The binder, an antibody Fv, covers a mostly helical surface of a putative Se/S carrier protein-like domain from Actinomycetota, where small and acidic side chains lie beside a short loop. Every structure and binding outcome here is a computational prediction, not a measurement.

Target: MSVRQARLFAVLGFGSTHDALDAESALQGAGLEVLPIPAPKSIGALCGIALRLPPEQLHSARDCLAAEGISIAATSEIEDV

Starting binder: VH: DVQLQESGPSLVKPSQTLSLTCSVTGDTKSAGVLSWIRKFPGNRLEYMGYVTEKGSSTYNPSLKSRISITRDTSKNQYYLDLNSVTTEDTATYYCANFILQYWGQGTLVTVSA VL: DIVLTQSPATLSVTPGNSVSLSCRASQSVESSLHWYQQKSHESPRLLIKAASTRASGIPSRFSGSGSGTDFTLSINSVETEDFGMYFCQQSFSQPYTFGGGTKLEIK

Predicted structure:
Amino acid sequence: MSVRQARLFAVLGFGSTHDALDAESALQGAGLEVLPIPAPKSIGALCGIALRLPPEQLHSARDCLAAEGISIAATSEIEDV
Amino acid sequence: DVQLQESGPSLVKPSQTLSLTCSVTGDTKSAGVLSWIRKFPGNRLEYMGYVTEKGSSTYNPSLKSRISITRDTSKNQYYLDLNSVTTEDTATYYCANFILQYWGQGTLVTVSA
Amino acid sequence: DIVLTQSPATLSVTPGNSVSLSCRASQSVESSLHWYQQKSHESPRLLIKAASTRASGIPSRFSGSGSGTDFTLSINSVETEDFGMYFCQQSFSQPYTFGGGTKLEIK
């Protein structure tokens, strides 16, 4: 049994729940490792849902969301397991 | 699992439009954003572009004036159109999901008079 | 466009020996560098994603390292099924690009 290691994740915040849910669907359809999380306080309280993903996928996520016309309101990082 | 398969003509004449279809079966959500890639003789790979679930497309600038990538959600089909082809467009064409994890088997398209 | 330069172009190896394949990017791609294997008459197969993470089902003899501009694919104790073409690919900036490939062949 291995211990899970903390790692950095990119976190995307959105201006509305609608945008966050649309973004989650779009990034899932792109095969990205996206996970909805409660929005961290550090990102600013735009809406209660944020999306986290591996930092190496952030550029691809931005490309995909820009193509869909979905605006990212804030970007941050967190350590998580 | 998701399966991707390219289909279309294997021979196209210069100046015509090359048109290919990618059919997606199985876990179609895993390939909702779909890419096209081609491999030239001599093993050079070129990323051509992608189309998103909502139908927005992004293209390699080298092809931008000639390429169209579209989709039909109801059929789980994705389309590549390449206009005004020359013999330099002879290649094996692949469809793949956005992160290039799942690939079709590829289809050779020869552009010849 | 970000150019990926792979070296050597051809690598001859006796099965059981270890090899390293190089991919150099014309500018930093951070860790957005992926490795593929393509055997004759097959589609590319993802081996390593994000510089160092093995894709599902890939044997542990394959490993990747590097970041920024210099990347290495290592194959420990090459097996006969490993012969074929190897490509690197960057997903840092559109258009995404591939390296020119390294052919791994039996010595």

Numbering is sequential along each chain. Each variant is compared with the parent, the best design so far.

Problem: Heavy-chain Tyr50 touches target Ala67 and hydrogen-bonds to Asp63's backbone. Light-chain Ser32 bonds to target Glu56's backbone, Ser91 grazes His59 and Ser60, and Tyr96 bonds to Ser60 and Asp63. Is binding likely to be reinforced by heavy-chain Tyr50 to Trp with light-chain Ser32 to Lys, Ser91 to Arg and Tyr96 to Leu?

Solution: No, likely greatly undermined. Light-chain Arg91 bonds to target Ser60, but the other replacements forfeit their predecessors' hydrogen bonds, which may outweigh that gain.

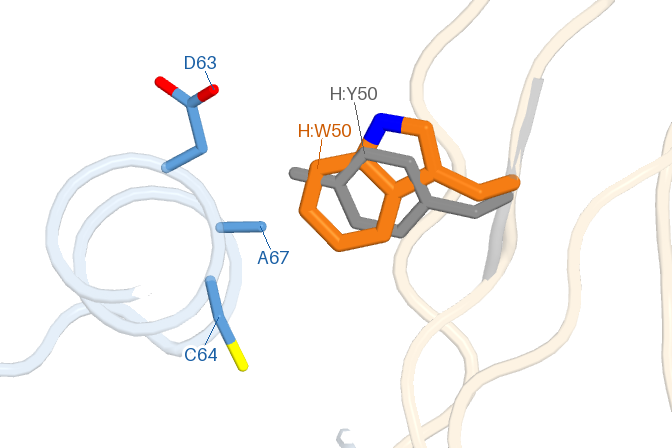
Heavy-chain Tyr50 (gray) to Trp (orange), beside target Asp63, Cys64 and Ala67 (blue). Dashes in these pictures mark polar contacts in a single prediction; the description keeps to bonds found in a majority of the models.

Problem: Heavy-chain Ser56 rests against target Ala67 and bonds to its backbone. Would Ser56 to Asp hurt the binder's grip?

Solution: Yes, predicted binding weakens sharply, with no reliable placement of the binder. Aspartate cannot donate serine's hydrogen bond, and nearby target Glu68 may repel it.

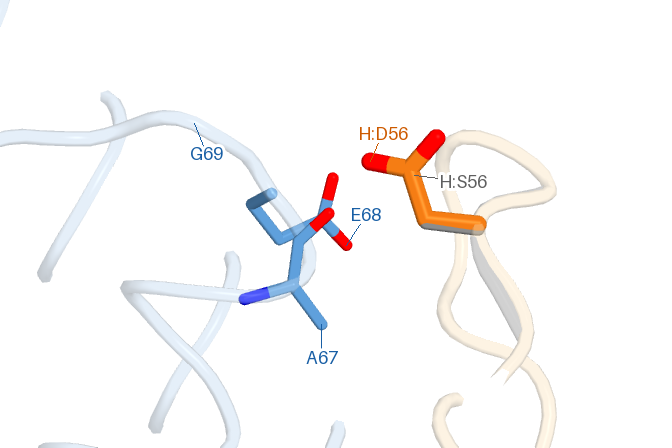
Heavy-chain Ser56 to Asp, overlaid on the parent's pose near target Ala67 and Glu68.

Problem: Heavy-chain Gly32 shares a backbone hydrogen bond with target Gly29. Does Gly32 to Lys weaken or strengthen the grip?

Solution: It strengthens the predicted grip, and this variant becomes the parent. Lysine keeps the bond and lies against target Gly29, which heavy-chain Val33 stops packing against. The added side chain may cover this flat spot better.

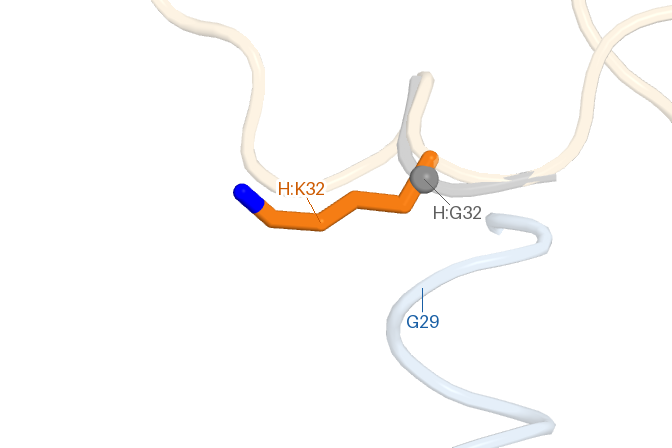
Heavy-chain Gly32 to Lys beside target Gly29.

Problem: Light-chain Phe92 leans on target His59, and light-chain Tyr96 bonds to target Ser60. Are Phe92 to Tyr and Tyr96 to Trp likely to reinforce the interaction?

Solution: No, it is likely left as is, and the parent stays. The new tyrosine preserves the His59 contact, while tryptophan only brushes Ser60 and Asp63, suggesting the lost bond is dispensable.

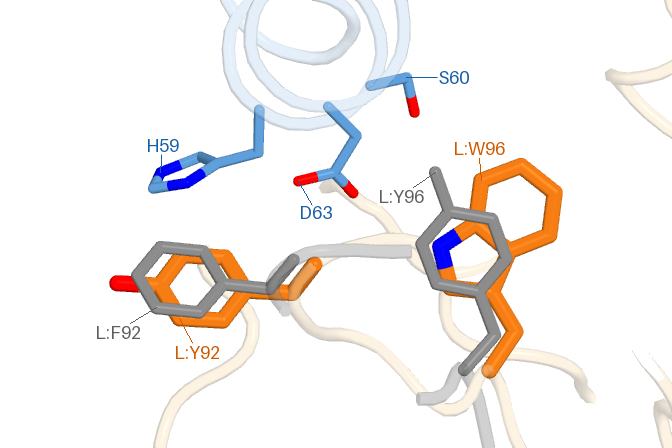
Light-chain Phe92 to Tyr and Tyr96 to Trp near target His59, Ser60 and Asp63.

Problem: Heavy-chain Val33 touches target Ala30 and shares a backbone bond with Gly29; heavy-chain Phe98 contacts target Ala30, Ser60 and Cys64. Would Val33 to Phe with Phe98 to Tyr hurt the grip?

Solution: No, modelled binding improves, and both mutations carry forward. Heavy-chain Phe33 additionally reaches target Ala26, Cys64 and Glu68, plausibly filling space above small side chains. Heavy-chain Tyr98 bonds to target Ser60's backbone, while heavy-chain Tyr50 loses its Asp63 bond. Either mutation could drive the gain.

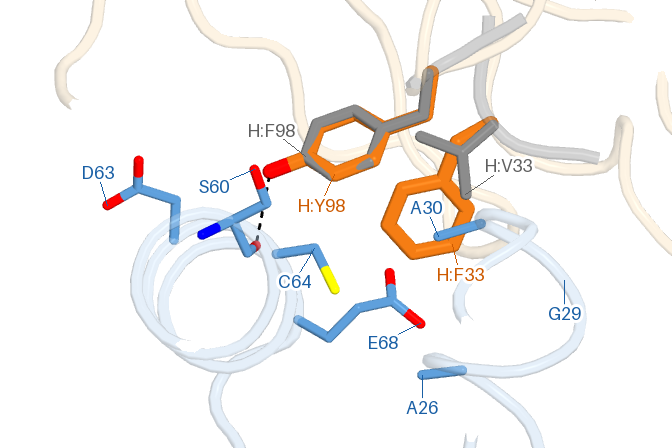
Heavy-chain Val33 to Phe and Phe98 to Tyr among target Ala26, Ala30, Ser60 and Cys64.

Problem: Heavy-chain Lys32 and Phe33 both bond to target Gly29's backbone, with the ring against Ala26, Ala30, Cys64 and Glu68. Do Lys32 to Met and Phe33 to Tyr weaken or strengthen the grip?

Solution: They greatly weaken it in the prediction. Methionine keeps lysine's contacts. Tyrosine bonds to target Glu68 but leaves Ala26, and heavy-chain Lys54 loses its backbone bond to Glu68. The hydroxyl may disrupt a snug fit, though losing the positive charge could also matter.

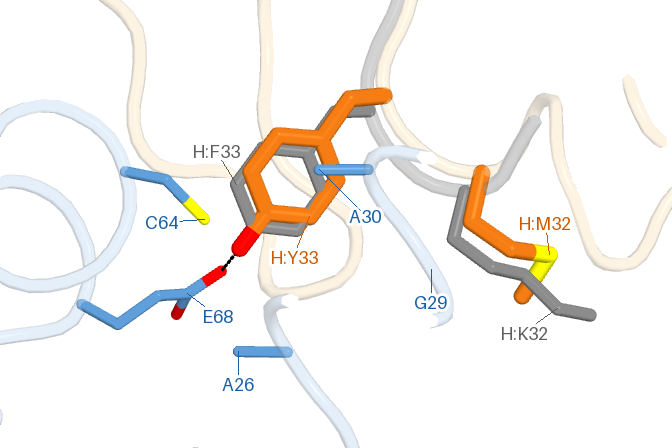
Heavy-chain Lys32 to Met and Phe33 to Tyr near target Ala26, Gly29 and Glu68.

Problem: Light-chain Ala50 touches target Glu56, and light-chain Tyr96 bonds to target Ser60. Is binding likely to be reinforced by Ala50 to His with Tyr96 to Trp?

Solution: No, likely unchanged, so neither is kept. Histidine still touches Glu56. Bonds to target Ser60 and Glu56 disappear, perhaps offset by a new one from light-chain Phe92's backbone to target His59.

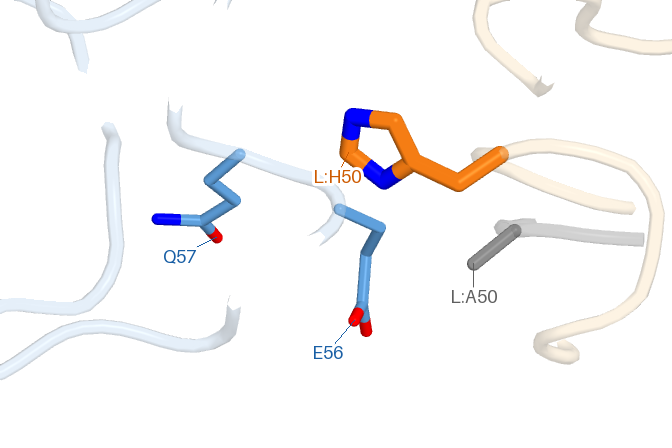
Light-chain Ala50 to His beside target Glu56 and Gln57.

Problem: Heavy-chain Phe33 covers the patch around target Ala30 and Cys64, and heavy-chain Lys54 holds target Glu68. Would Phe33 to Glu with Lys54 to Met hurt the grip?

Solution: Yes, expected binding falls steeply, and no trustworthy pose emerges. Putting an acid on a largely nonpolar patch and removing a positive charge near target acids are both plausible causes.

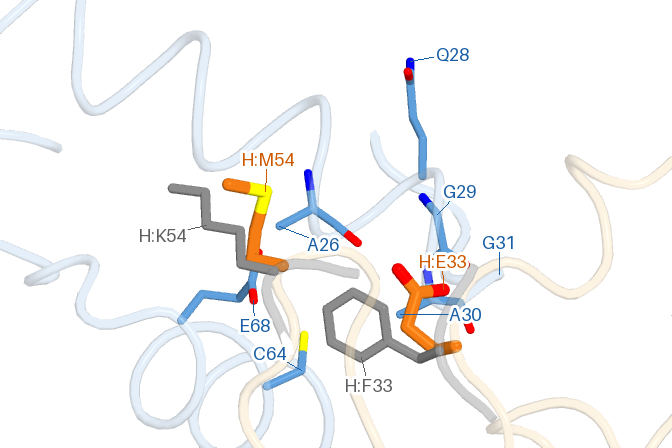
Heavy-chain Phe33 to Glu and Lys54 to Met, overlaid on the parent's pose near target Ala30, Cys64 and Glu68.

Problem: Near heavy-chain Phe33, heavy-chain Ile99 contacts target Gly31 and Leu32. Light-chain Glu30 grazes target His59, and light-chain Tyr96 bonds to Ser60. Do heavy-chain Phe33 to Met and Ile99 to Pro, with light-chain Glu30 to Asp and Tyr96 to Phe, weaken or strengthen the grip?

Solution: They weaken it greatly in the model, leaving the pose uncertain. Proline might distort the binding loop, but no mutation can be singled out.

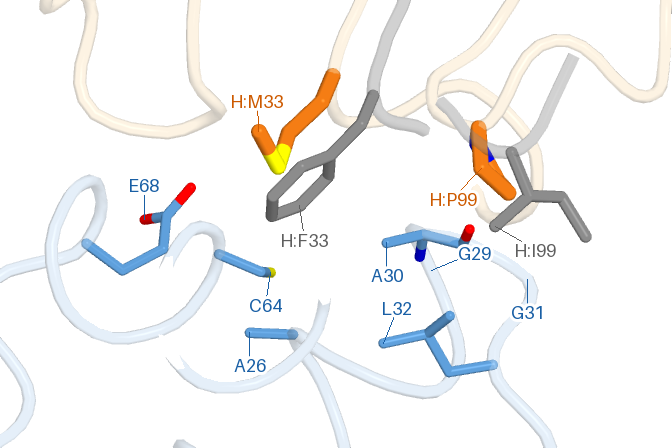
Heavy-chain Phe33 to Met and Ile99 to Pro near target Ala30, Gly31 and Leu32.

Problem: Heavy-chain Phe33 spans target Ala26, Ala30, Cys64 and Glu68. Is Phe33 to Met alone likely to reinforce binding?

Solution: No, it likely stays level, and the parent remains. Methionine reproduces the contacts, so nonpolar reach seems to matter more than aromaticity. The previous loss apparently requires the accompanying mutations.

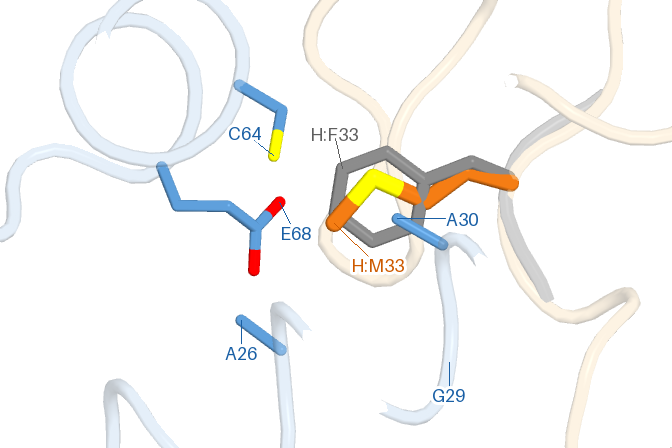
Heavy-chain Phe33 to Met among target Ala26, Ala30, Cys64 and Glu68.

Problem: Heavy-chain Phe33 and Ile99 cover the patch and loop, heavy-chain Glu53 skims target Ser25 and Glu68, and light-chain Ser32 bonds to target Glu56. Would heavy-chain Phe33 to Leu, Glu53 to Asp and Ile99 to Leu, with light-chain Ser32 to Gly, hurt the grip?

Solution: Yes, predicted binding weakens. Heavy-chain Leu99 keeps the loop contacts, but heavy-chain Leu33 loses target Ala26, Glu68 and the Gly29 bond, perhaps through shorter reach. Light-chain Gly32 loses contact, and hydrogen bonds gained elsewhere apparently fail to compensate.

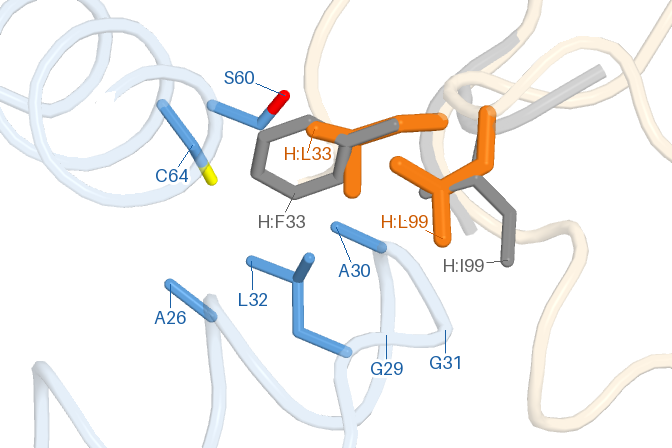
Heavy-chain Phe33 to Leu and Ile99 to Leu near target Ala26, Ala30, Leu32 and Cys64.

Problem: Heavy-chain Ser30 skims target Gln28 through Gly31, and heavy-chain Glu53 skims Ser25 and Glu68. Light-chain Ser32 and Tyr96 bond to target Glu56 and Ser60, respectively. Do heavy-chain Ser30 to Val and Glu53 to Gln, with light-chain Ser32 to Asn and Tyr96 to Trp, weaken or strengthen the grip?

Solution: They strengthen the computed grip, and all enter the parent. Heavy-chain Gln53 bonds to target Ser25, while light-chain Asn32 and Phe92's backbone engage target His59. Valine and tryptophan make little contact, and the Ser60 and Glu56 bonds vanish. Removing an acid near target Glu68 may help, but credit cannot be assigned.

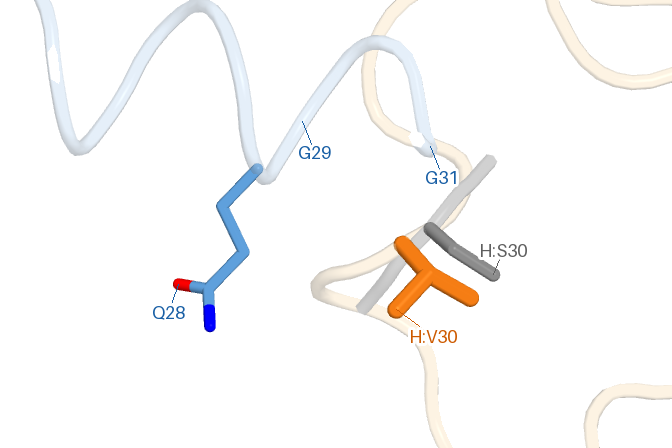
Heavy-chain Ser30 to Val beside target Gln28, Gly29 and Gly31.

Problem: Heavy-chain Lys32 touches target Gly29, Tyr50 touches Ala67, and Tyr98 touches Ala30 and Cys64; light-chain Phe92 holds target His59. Is binding likely to be reinforced by heavy-chain Lys32 to Phe, Tyr50 to Asp and Tyr98 to Arg, with light-chain Phe92 to Ile?

Solution: No, likely severely undermined, and the parent stays. Arginine forms a salt bridge with target Asp63, but the other replacements lose their packing, and heavy-chain Phe33 loses part of its own. That lost coverage probably outweighs the charge pair.

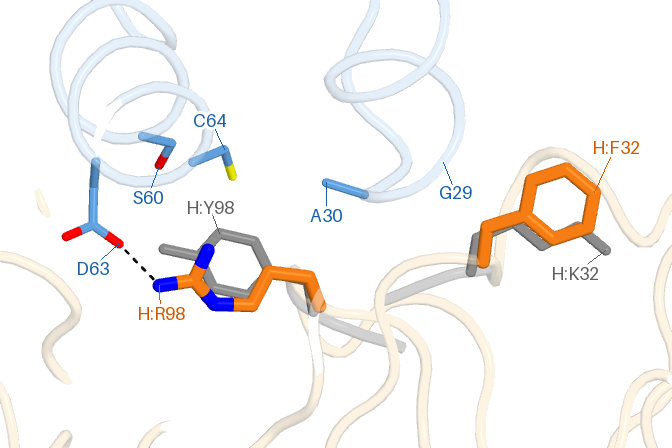
Heavy-chain Lys32 to Phe and Tyr98 to Arg near target Gly29, Asp63 and Cys64.

Problem: Heavy-chain Ala31 only grazes target Gly29. Would Ala31 to Val hurt the grip?

Solution: No, predicted binding holds steady, and alanine stays. Valine is equally peripheral, and heavy-chain Lys29 slips off target Gln28 at no evident cost.

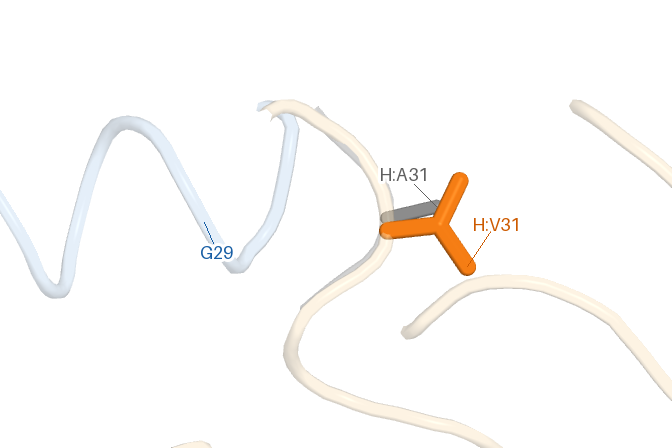
Heavy-chain Ala31 to Val beside target Gly29.

Problem: Heavy-chain Lys54 forms a salt bridge with target Asp22 and a backbone bond to Glu68. Does Lys54 to Arg weaken or strengthen the grip?

Solution: Neither, the modelled grip is essentially unchanged, and lysine stays. Arginine keeps both interactions and also reaches target Ile70 and Glu68's backbone. The shared positive charge may be what counts.

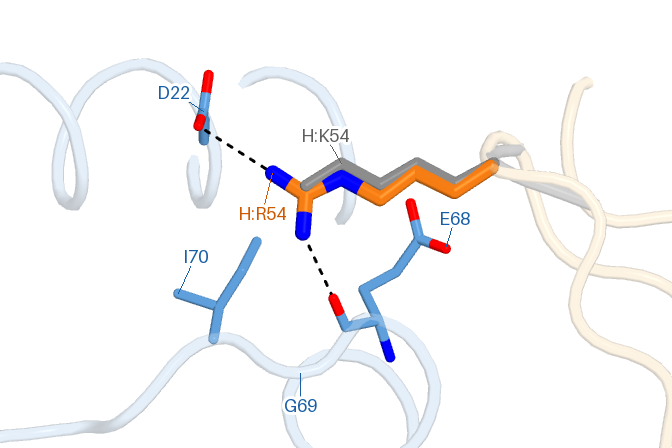
Heavy-chain Lys54 to Arg near target Asp22, Glu68 and Ile70.

Problem: Heavy-chain Gln101 has no lasting target contact. Is Gln101 to Leu likely to reinforce binding?

Solution: No, likely left as is, so glutamine remains. Leucine is also out of reach, presumably explaining the indifference.

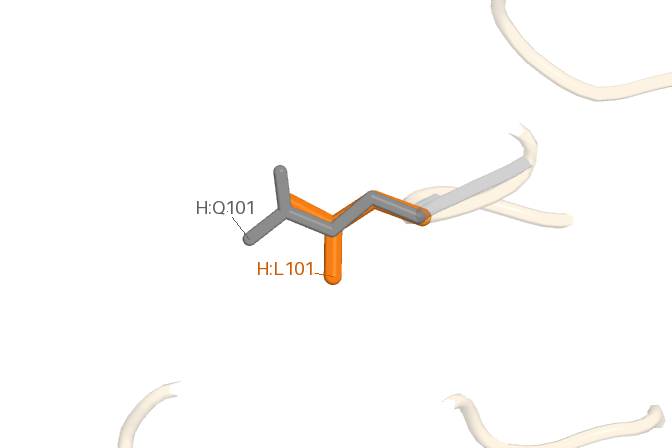
Heavy-chain Gln101 to Leu, with no target residue close enough to draw.

Problem: Heavy-chain Lys29 rests on target Gln28, and heavy-chain Ala31 grazes target Gly29. Would Lys29 to Gly with Ala31 to Val hurt the grip?

Solution: No, binding is expected to hold, and the parent stays. Both replacements merely skim the surface, again suggesting that the Gln28 contact matters little.

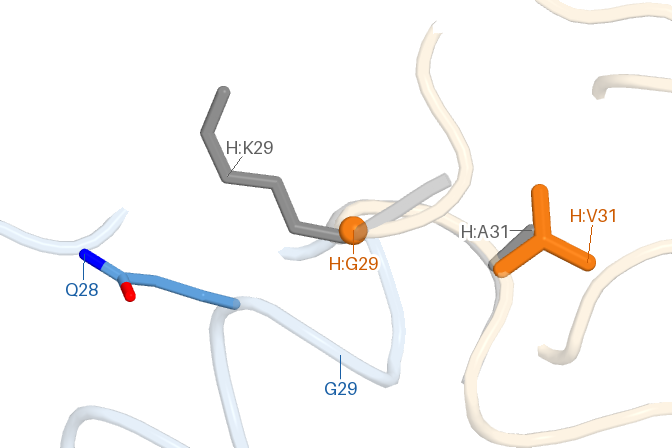
Heavy-chain Lys29 to Gly and Ala31 to Val near target Gln28 and Gly29.

The best design carries heavy-chain Val30, Lys32, Phe33, Gln53 and Tyr98 with light-chain Asn32 and Trp96. Its interface is confidently modelled, and its predicted binding far exceeds the starting design's.

Final binder: VH: DVQLQESGPSLVKPSQTLSLTCSVTGDTKVAKFLSWIRKFPGNRLEYMGYVTQKGSSTYNPSLKSRISITRDTSKNQYYLDLNSVTTEDTATYYCANYILQYWGQGTLVTVSA VL: DIVLTQSPATLSVTPGNSVSLSCRASQSVESNLHWYQQKSHESPRLLIKAASTRASGIPSRFSGSGSGTDFTLSINSVETEDFGMYFCQQSFSQPWTFGGGTKLEIK

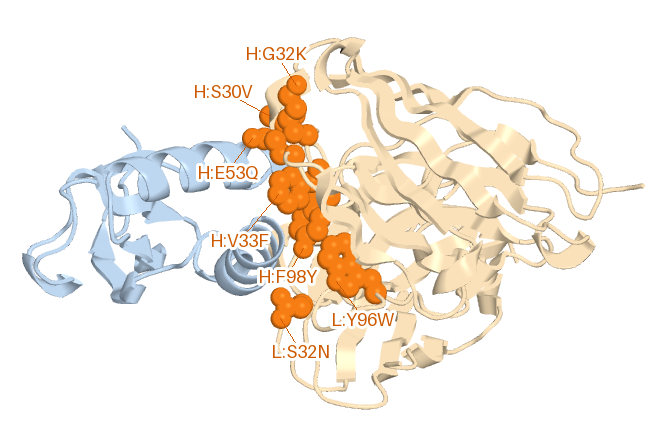
The final complex, target pale blue and binder pale orange, with changed side chains as orange spheres.

The predictions favor nonpolar coverage of target Ala26, Ala30 and Cys64, with Phe or Met at heavy-chain 33 and an aromatic ring at heavy-chain 98. They favor backbone bonds to target Gly29, with Lys at heavy-chain 32. Near target Asp22, Ser25 and Glu68, the preferred designs have Lys or Arg at heavy-chain 54 and neutral Gln at heavy-chain 53, while heavy-chain Tyr50 and Ser56 remain by target Ala67. An aromatic residue at light-chain 92 covers target His59.

The predictions disfavor Asp at heavy-chain 56. Variants with other new heavy-chain acids, Tyr or Leu at heavy-chain 33, or Pro at heavy-chain 99 also fare poorly, though always alongside other mutations. Above all, they argue against trading broad packing for an extra hydrogen bond or salt bridge.